Client: The target is gluconate 5-dehydrogenase from Myxococcota, with this sequence: MSALDAFRLDGKVALVTGGSRGIGRAIADALRDAGAEVWVTSRTAEGAERAVRGTRLKGATCDVSDAAQVEALFERVGDVDVLVCAAGLSSAGRASEVSPGEMRRMHEIHVLGALACAQRAHASMKARGGGSILLVTSVWGLAGQPGTLPYGAAKAALAHSVKVLALEWARDGVRVNGLAPGFVETAMTAEVGEPVKEKLLSRVPLRRAAEPDEMAGPALLLCSPAGSYVTGHILVADGGERAR

The starting binder is a nanobody: QVQLVESGGGLVQTGGSLRLSCAASGRTFSDYAMGWFRQAPGKEREFVSSIDGDEGYTFYANSVKGRFTISRDNAKNTVYLQMNSLKAEDTAVYYCAAISEGLSGSRFAENWAYWGQGTQVTVSS

Computed backbone of the complex, before any changes:
């Protein structure tokens, strides 16, 4: 069997929370192209429908911070062989102005939302003899960045959760890993002024933002049989930023 | 390019209400998160509220939480700020702003790409 065959997901079911756009969508497309049946979520029915129109992706509505919606999501999708938790949003603001409520909200969405999905997926995977869980983290959960306290703190907690879940669930045949993206190209980077963009990129040795689909290969490695001996790892894809 | 035009400002008594509107033109409105900032004389422009393009997550400054409500109508390419229980401290020029979808949680004005001209809100006792 070639090493390339190990990246195939034929006959597998994958669920990508937050997979309607951005990094989550790029991961969802790669899992589909590797042969998986792929579900993506959005917080709204309109967003989910728009994301899958004219594609082979399946869409569902889910706010991952709502336990009842997570339960309904897994009842609709059924058994899951691959879970990718990419749902969430970022925030930015001065630490001196951060409210306790904003801290709790980021934690609820990023940490508790991912945990709720992971617990449901794990129960099914354990009963079926294994599976793979990928938590999309952030370099800002591994290293500090001014202005990112609520988001960064939540992503740091999520990164730690990768390690604990991997250790506990290894005996069930379930691998748990993280992907920590660095600076990824968005519509925002096309619209910021050149001095701001140059400052952001000055810390990136590759001297460019990543495209969203540059997260797809790392994710596919971790989610597929190609990553069969990889668990508890946070793969940093940041153009070299954290190597310094 | 996105062009943003605010309306609905004016003079109101303490405890009163106003609704601000911001009409967007140019690119697809649903691709942007929309927000409101305000600037009182002699002060920095400060974040008030924002909303995702899919009418998803909303954000509020602590000073307005519970009193102001942001909403959007994608069919009309318009974002609204309903301001209730107005206080003298709410007196400012209110600016509509747009940023890429997914970045609606940024409270830093310098991260927002497009801005309106502003509309004056004056709260008198």
């Amino acid at each position: 069997m070639s090493a390339l065959d190990a990246f195939r997901l034929d006959g597998k079911v994958a669920l990508v929370t937050g997979g309607s756009r951005g990094i989550g969508r790029a991961i969802a497309d790669a899992l589909r192209d590797a042969g998986a049946e792929v579900w993506v979520t959005s917080r709204t029915a309109e967003g989910a429908e728009r994301a899958v129109r004219g594609t082979r992706l399946k869409g569902a509505t889910c706010d991952v911070s709502d336990a009842a919606q997570v339960e309904a999501l897994f009842e609709r999708v059924g058994d899951v062989d691959v879970l990718v938790c990419a749902a969430g949003l970022s925030s930015a603001g001065r630490a001196s102005e951060v409210s306790p409520g904003e801290m709790r909200r980021m934690h609820e969405i990023h940490v508790l939302g991912a945990l709720a999905c992971a617990q449901r997926a794990h129960a099914s995977m354990k009963a079926r003899g294994g599976g793979s869980i990928l938590l999309v983290t952030s370099v800002w959960g591994l290293a500090g960045q001014p202005g990112t306290l609520p988001y960064g703190a939540a992503k740091a907690a999520l990164a730690h959760s990768v390690k604990v879940l991997a250790l506990e669930w290894a005996r069930d045949g379930v691998r748990v890993n993280g992907l920590a993206p660095g600076f990824v190209e968005t519509a925002m980077t096309a619209e910021v002024g050149e001095p701001v963009k140059e400052k952001l990129l000055s810390r990136v040795p590759l001297r460019r933002a990543a495209e969203p689909d540059e997260m797809a290969g790392p994710a596919l490695l971790l989610c597929s049989p190609a990553g069969s001996y990889v668990t508890g790892h946070i793969l940093v894809a940041d153009g070299g930023e954290r190597a310094r | 390019q996105v062009q943003l035009v605010e309306s609905g400002g004016g003079l109101v008594q303490t405890g009163g209400s106003l609704r601000l509107s911001c009409a967007a033109s140019g690119r697809t409105f649903s691709d942007y998160a929309m927000g409101w900032f305000r600037q009182a004389p002699g002060k920095e422009r400060e974040f008030v509220s924002s909303i995702d393009g899919d009418e998803g997550y909303t954000f509020y400054a602590n000073s307005v939480k519970g009193r102001f409500t942001i909403s959007r109508d994608n069919a009309k390419n318009t974002v609204y700020l309903q301001m209730n229980s107005l206080k003298a401290e709410d007196t400012a020029v209110y600016y509509c702003a747009a940023i890429s979808e997914g970045l609606s949680g940024s409270r830093f004005a310098e991260n927002w790409a497009y801005w309106g001209q502003g509309t004056q809100v004056t709260v008198s006792s």

Consultant: Every structure and outcome here is computed, and none of these binders has been made or measured.

Client: Numbering sequentially along each chain, could T58→N with R107→E give the binder a tighter hold on the target?

Consultant: No, the predicted hold is far looser. In the template, our best design so far, T58 in CDR2 hydrogen-bonds through its backbone to target R105. R107 in CDR3 pairs backbones with target A92, rests on G93 and forms a salt bridge with E102. The variant has no reliable pose. Glutamate would plausibly repel target E102, though either substitution could be responsible.

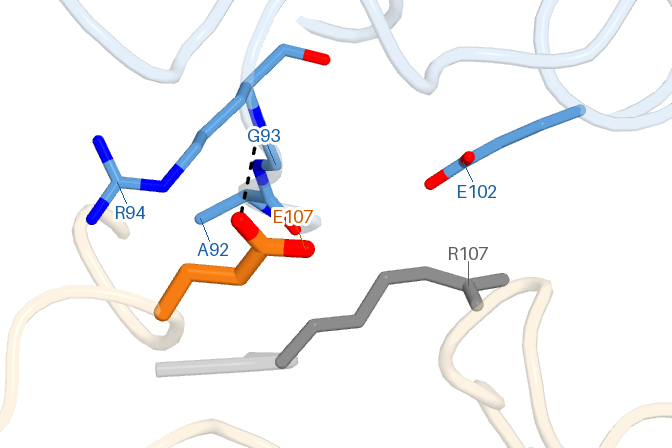
R107→E near target A92, G93, R94 and E102, with the old side chain gray, the new one orange and target residues blue. Throughout, dashed lines are the polar contacts of just the one model drawn; the discussion ignores those that don't recur across predictions.

Client: True or false: the T58→P variant would outperform the template in binding.

Consultant: False, it is predicted to underperform badly, with no dependable placement. Proline restricts the backbone, so it may distort the stretch that bonds to target R105.

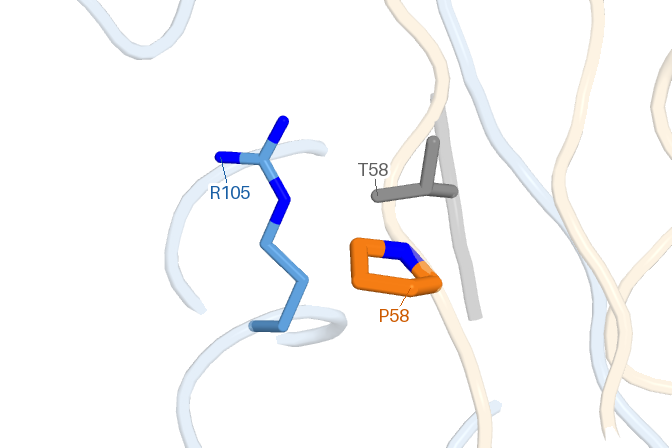
T58→P beside target R105.

Client: Would you expect R27→K, D52→L and S100→T to destabilise the complex?

Consultant: Yes, the complex is likely destabilised. In CDR1, R27 has a salt bridge with target E191, which lysine only grazes. L52 in CDR2 lies against target L89, where aspartate has no lasting contact. Position 100 in CDR3 shifts from target M188 to T189, and binder N62 gains a hydrogen bond to the backbone of target E97. The lost bridge may outweigh these gains, but its effect is not isolated.

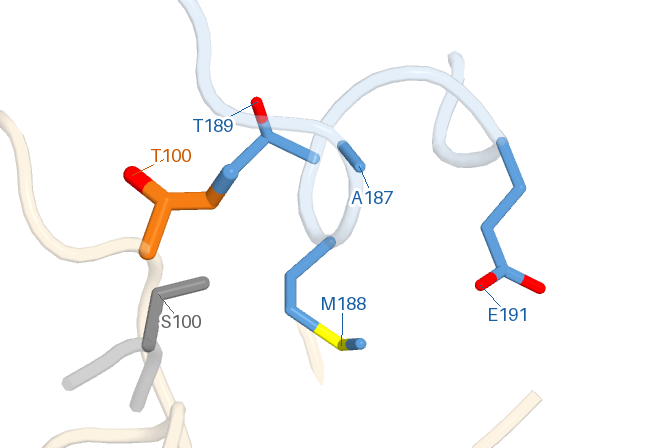
S100→T among target A187, M188, T189 and E191.

Client: Say whether R107→Y hurts or helps binding.

Consultant: It hurts greatly in the prediction, leaving the binder without a credible pose. Tyrosine could in principle keep the backbone bond to target A92, but it cannot form the salt bridge with E102. That suggests arginine's charge and reach matter here.

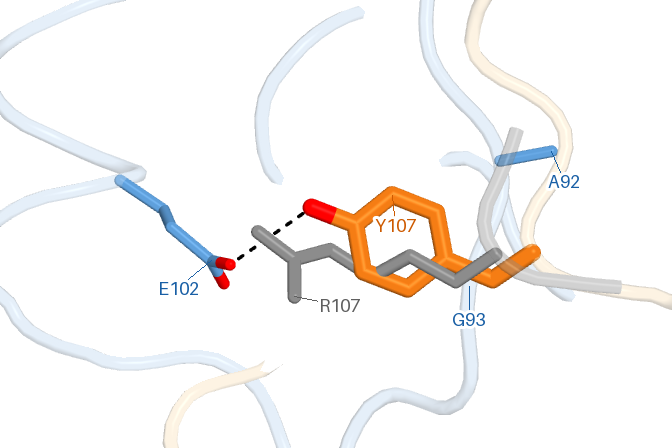
R107→Y beside target A92, G93 and E102.

Client: Could Y57→Q with F108→L tighten the hold?

Consultant: No, the modelled hold is much looser. Y57 in CDR2 nestles against target R43, L89 and I109, while F108 in CDR3 covers target A92, G93, R94 and G147. With both rings gone, no trustworthy arrangement emerges. Their broad, flat surfaces probably matter, though I cannot divide the loss between them.

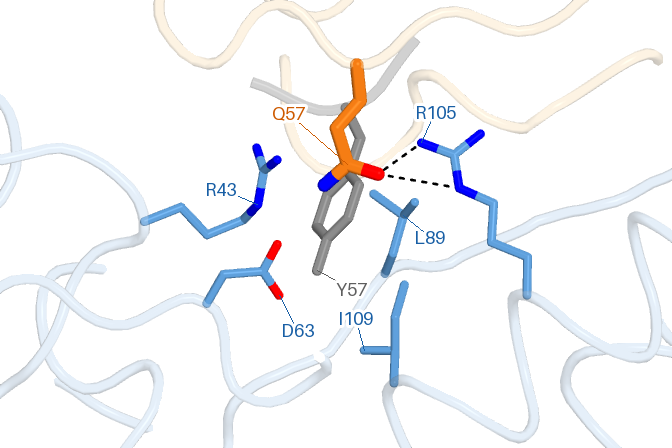
Y57→Q among target R43, D63, L89, R105 and I109.

Client: True or false: a design with R27→P, Y32→P and F108→M would beat the template.

Consultant: False, it is predicted to fall far behind, and its position is uncertain. Prolines cannot reproduce R27's salt bridge or Y32's hydrogen bond, both to target E191, and they may reshape CDR1. Methionine also replaces the flat F108 ring with a flexible chain. Any of these could contribute.

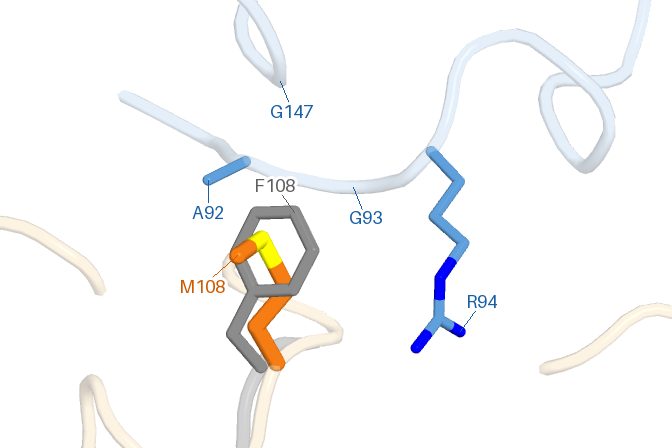
F108→M beside target A92, G93, R94 and G147.

Client: Would you expect Y57→F with F59→D to destabilise the complex?

Consultant: Yes, it is likely much less stable, with no convincing pose. Position 57 keeps its ring and loses only a hydroxyl. In the same loop, F59 rests on target L89, and aspartate would put a charge against that greasy side chain. I suspect the aspartate more, without being able to clear Y57→F.

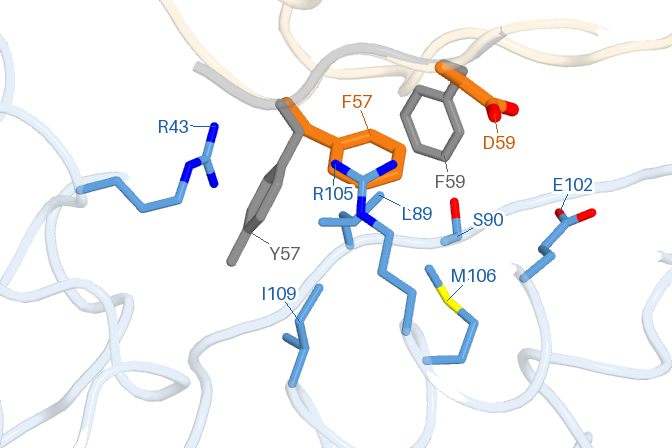
Y57→F and F59→D laid onto the template's pose, near target R43, L89, S90, E102, R105, M106 and I109.

Client: Does F59→Y alone hurt or help?

Consultant: Neither, as predicted binding stays about the same. Tyrosine keeps the packing on target L89 and adds a hydrogen bond to the backbone of S90. The backbone of binder G105 also bonds to target S90. The site seems to accept a polar group on the ring, but the extra bonds bring no clear gain, and the template stays.

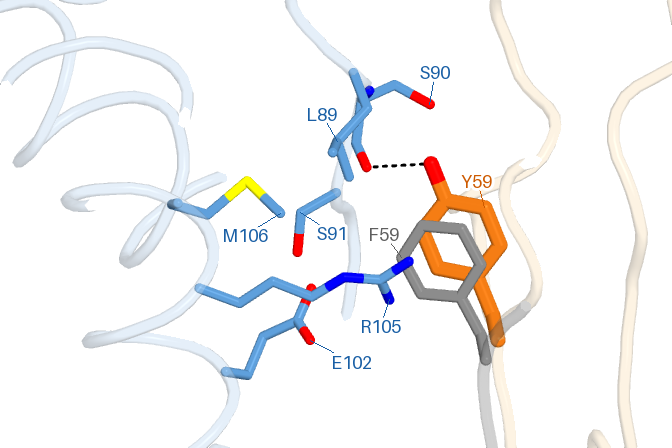
F59→Y among target L89, S90, S91, E102, R105 and M106.

Client: Could F59→Y together with D52→L give a tighter hold?

Consultant: No, the computed hold is far looser, and the binder finds no settled position. Since F59→Y alone is tolerated, suspicion falls on the leucine or the pairing. D52 has no steady target contact to lose, so the template's contacts do not explain this. Each new side chain meets target L89 in an earlier design, so crowding is one possibility.

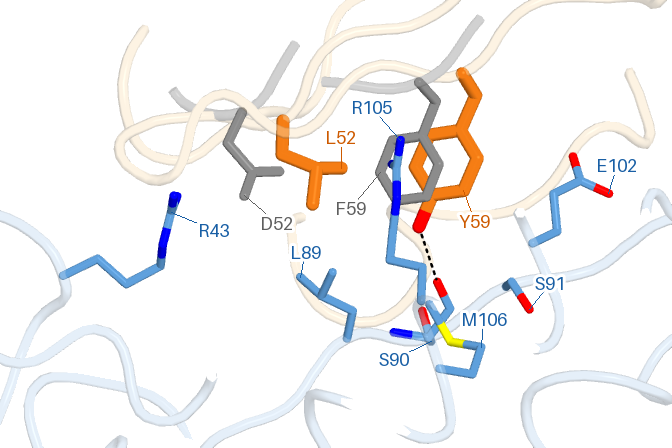
F59→Y and D52→L near target R43, L89, S90, S91, E102, R105 and M106.

Client: True or false: S106→R, R107→H and Y114→S, all in CDR3, would outperform the template.

Consultant: False, the design is predicted to do much worse and has no reliable pose. S106 only brushes target A92, and Y114 leans on target E191. Histidine is shorter than arginine and mostly uncharged, so it probably loses the bridge to target E102, and an arginine next door evidently does not rescue the design. The individual effects remain unknown.

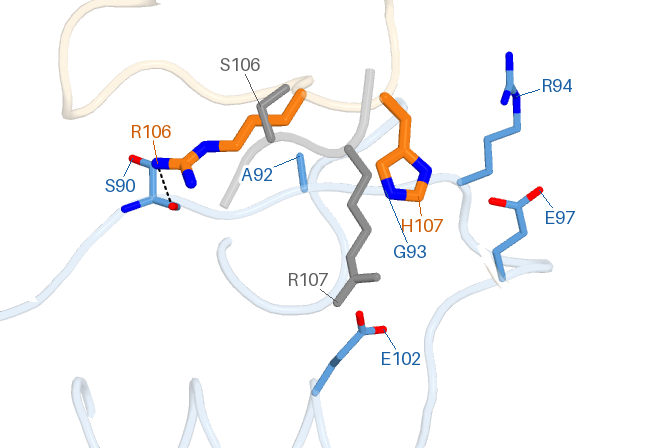
R107→H and S106→R near target S90, A92, G93, R94, E97 and E102.

Client: Would you expect T58→V with S106→K to destabilise the complex?

Consultant: Yes, it is likely destabilised severely, with no clear placement. Valine resembles threonine in shape and could keep the backbone bond to target R105, while S106 has only its faint touch on target A92 to lose. The contacts leave this unexplained, although the threonine hydroxyl may support its loop, or lysine may fit poorly.

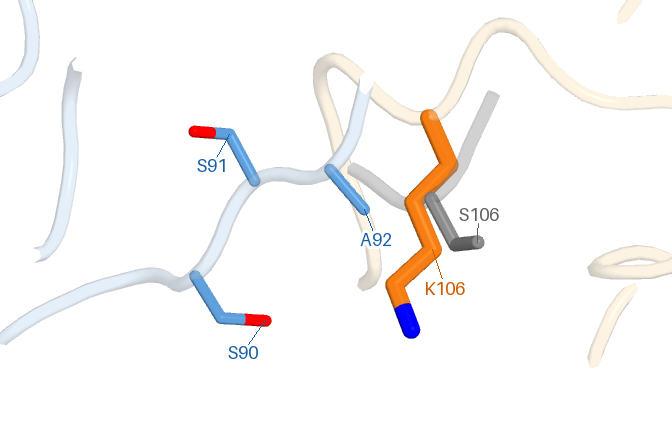
S106→K beside target S90, S91 and A92.

Client: Say whether Y32→F, D54→S and I99→G together hurt or help.

Consultant: They help, according to the prediction, and this becomes the template. F32 gives up the hydrogen bond to target E191. In CDR2, position 54 trades a salt bridge with target R50 for a hydrogen bond to R21. Position 99 in CDR3 has no steady contact before or after. Binder N62 gains a bond to the backbone of target E97, while binder S100 stops packing on target M188. The contacts do not readily explain the gain, but the loops may settle differently.

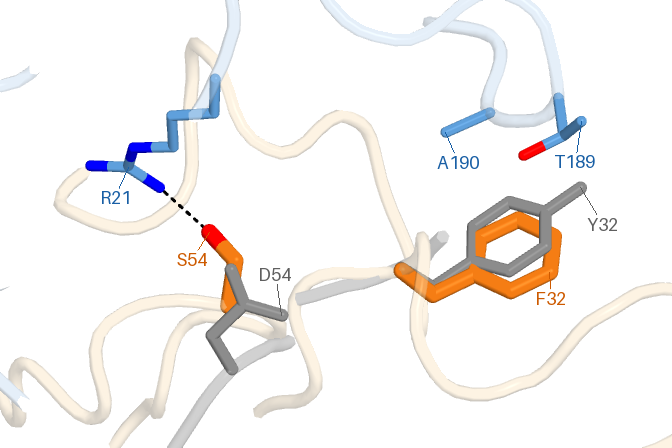
D54→S and Y32→F near target R21, T189 and A190, with the old binder laid onto the new pose.

Client: On that template, could D31→N, F59→V and N111→L tighten the hold?

Consultant: No, the predicted hold is far looser, without a dependable pose. D31 in CDR1 barely reaches target A187, and N111 in CDR3 skims target V192 and V196. F59 has the more substantial contact, with target L89. Valine is hydrophobic but may be too short to replace the ring, though it is not tried alone.

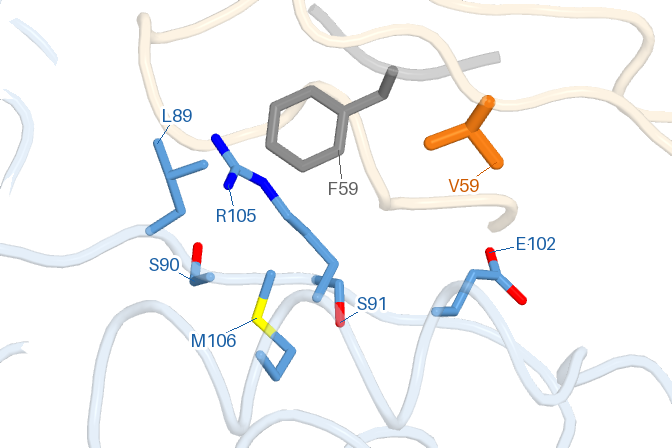
F59→V among target L89, S90, S91, E102, R105 and M106.

Client: True or false: D52→Y, L103→S and N111→F would outperform the template.

Consultant: False, the design is expected to underperform. In this template D52 forms a salt bridge with target R21, which tyrosine replaces with packing and a hydrogen bond. In CDR3, position 103 stays marginal near target V192, F111 settles on target V196, and S100 picks up target M188 and E191. However, binder E55 loses its hydrogen bond to target S20, and binder G102 loses its backbone bond to target S90. The added packing apparently fails to repay the lost polar contacts.

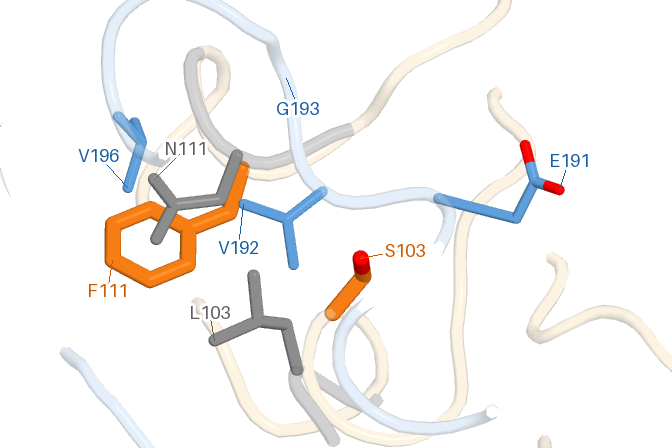
N111→F and L103→S near target E191, V192, G193 and V196.

Client: Would you expect Y114→R to destabilise the complex?

Consultant: No, the complex is likely stabilised, and this design becomes the template. Y114 by now hardly meets target E191, whereas arginine lies along target V192 and hydrogen-bonds to its backbone. Binder E101 also gains packing on target R21, while binder E110 leaves target V196. Arginine's long chain and hydrogen-bonding tip seem to suit a spot offering both nonpolar surface and exposed backbone.

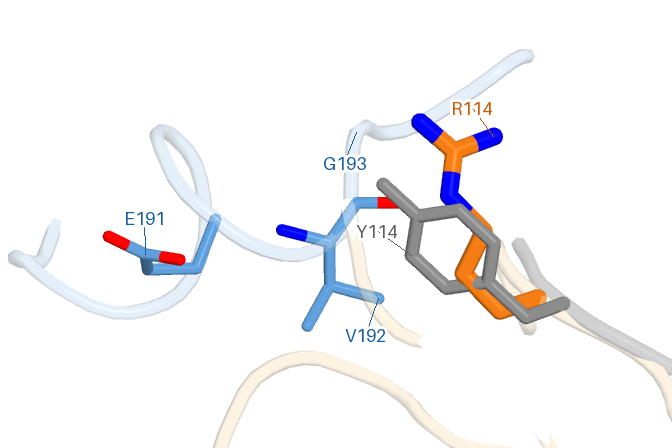
Y114→R beside target E191, V192 and G193.

Client: Does F59→W with G99→V hurt or help?

Consultant: It helps predicted binding, and both substitutions are kept. Tryptophan still covers target L89 and adds a hydrogen bond to the backbone of S90. V99 packs against target E194, where glycine only grazes M188 and V192. Binder S100 gains a backbone bond to target E194, and binder N111 meets target V196. The backbone bond to target S90 passes from binder G102 to G105, while binder E101 and R107 lose packing on target R21 and A92, respectively. Tyrosine at 59 makes a similar bond without clear benefit, so the larger ring or the valine may matter more than that bond.

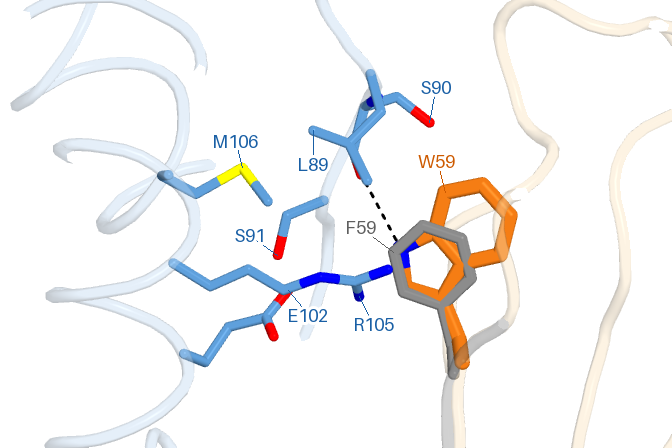
F59→W among target L89, S90, S91, E102, R105 and M106.

Client: Which design is best overall?

Consultant: That last one, carrying Y32→F, D54→S, F59→W, I99→V and Y114→R. It is predicted to bind far better than the starting nanobody, and its interface is modelled with confidence. Its sequence is: QVQLVESGGGLVQTGGSLRLSCAASGRTFSDFAMGWFRQAPGKEREFVSSIDGSEGYTWYANSVKGRFTISRDNAKNTVYLQMNSLKAEDTAVYYCAAVSEGLSGSRFAENWARWGQGTQVTVSS

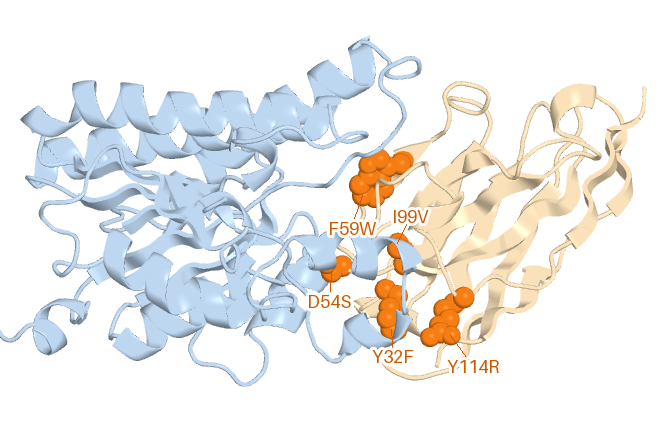
The whole final complex, with the target pale blue, the binder pale orange and side chains that differ from the start as orange spheres.

Client: What does this target want from a binder?

Consultant: The predictions favor aromatic rings at binder 57 and 59 around target L89, and at 108 over the target's A92 to R94 loop. They favor arginine at 107 facing target E102, and threonine at 58, whose backbone meets target R105. In the best design, the binder's acidic E101 pairs with target R21, and its E55 hydrogen-bonds to target S20, S42 and R43. Along target T189 to V196, arginine at binder 114 has the clearest support, while F32 and V99 supply packing but arrive only alongside other substitutions.

The predictions argue against proline at 58 and against losing the charge at 107. Less firmly, since these come in combinations, they disfavor non-aromatic residues at 57, 59 and 108, bulky ones at 52, long basic ones at 106, and prolines in CDR1.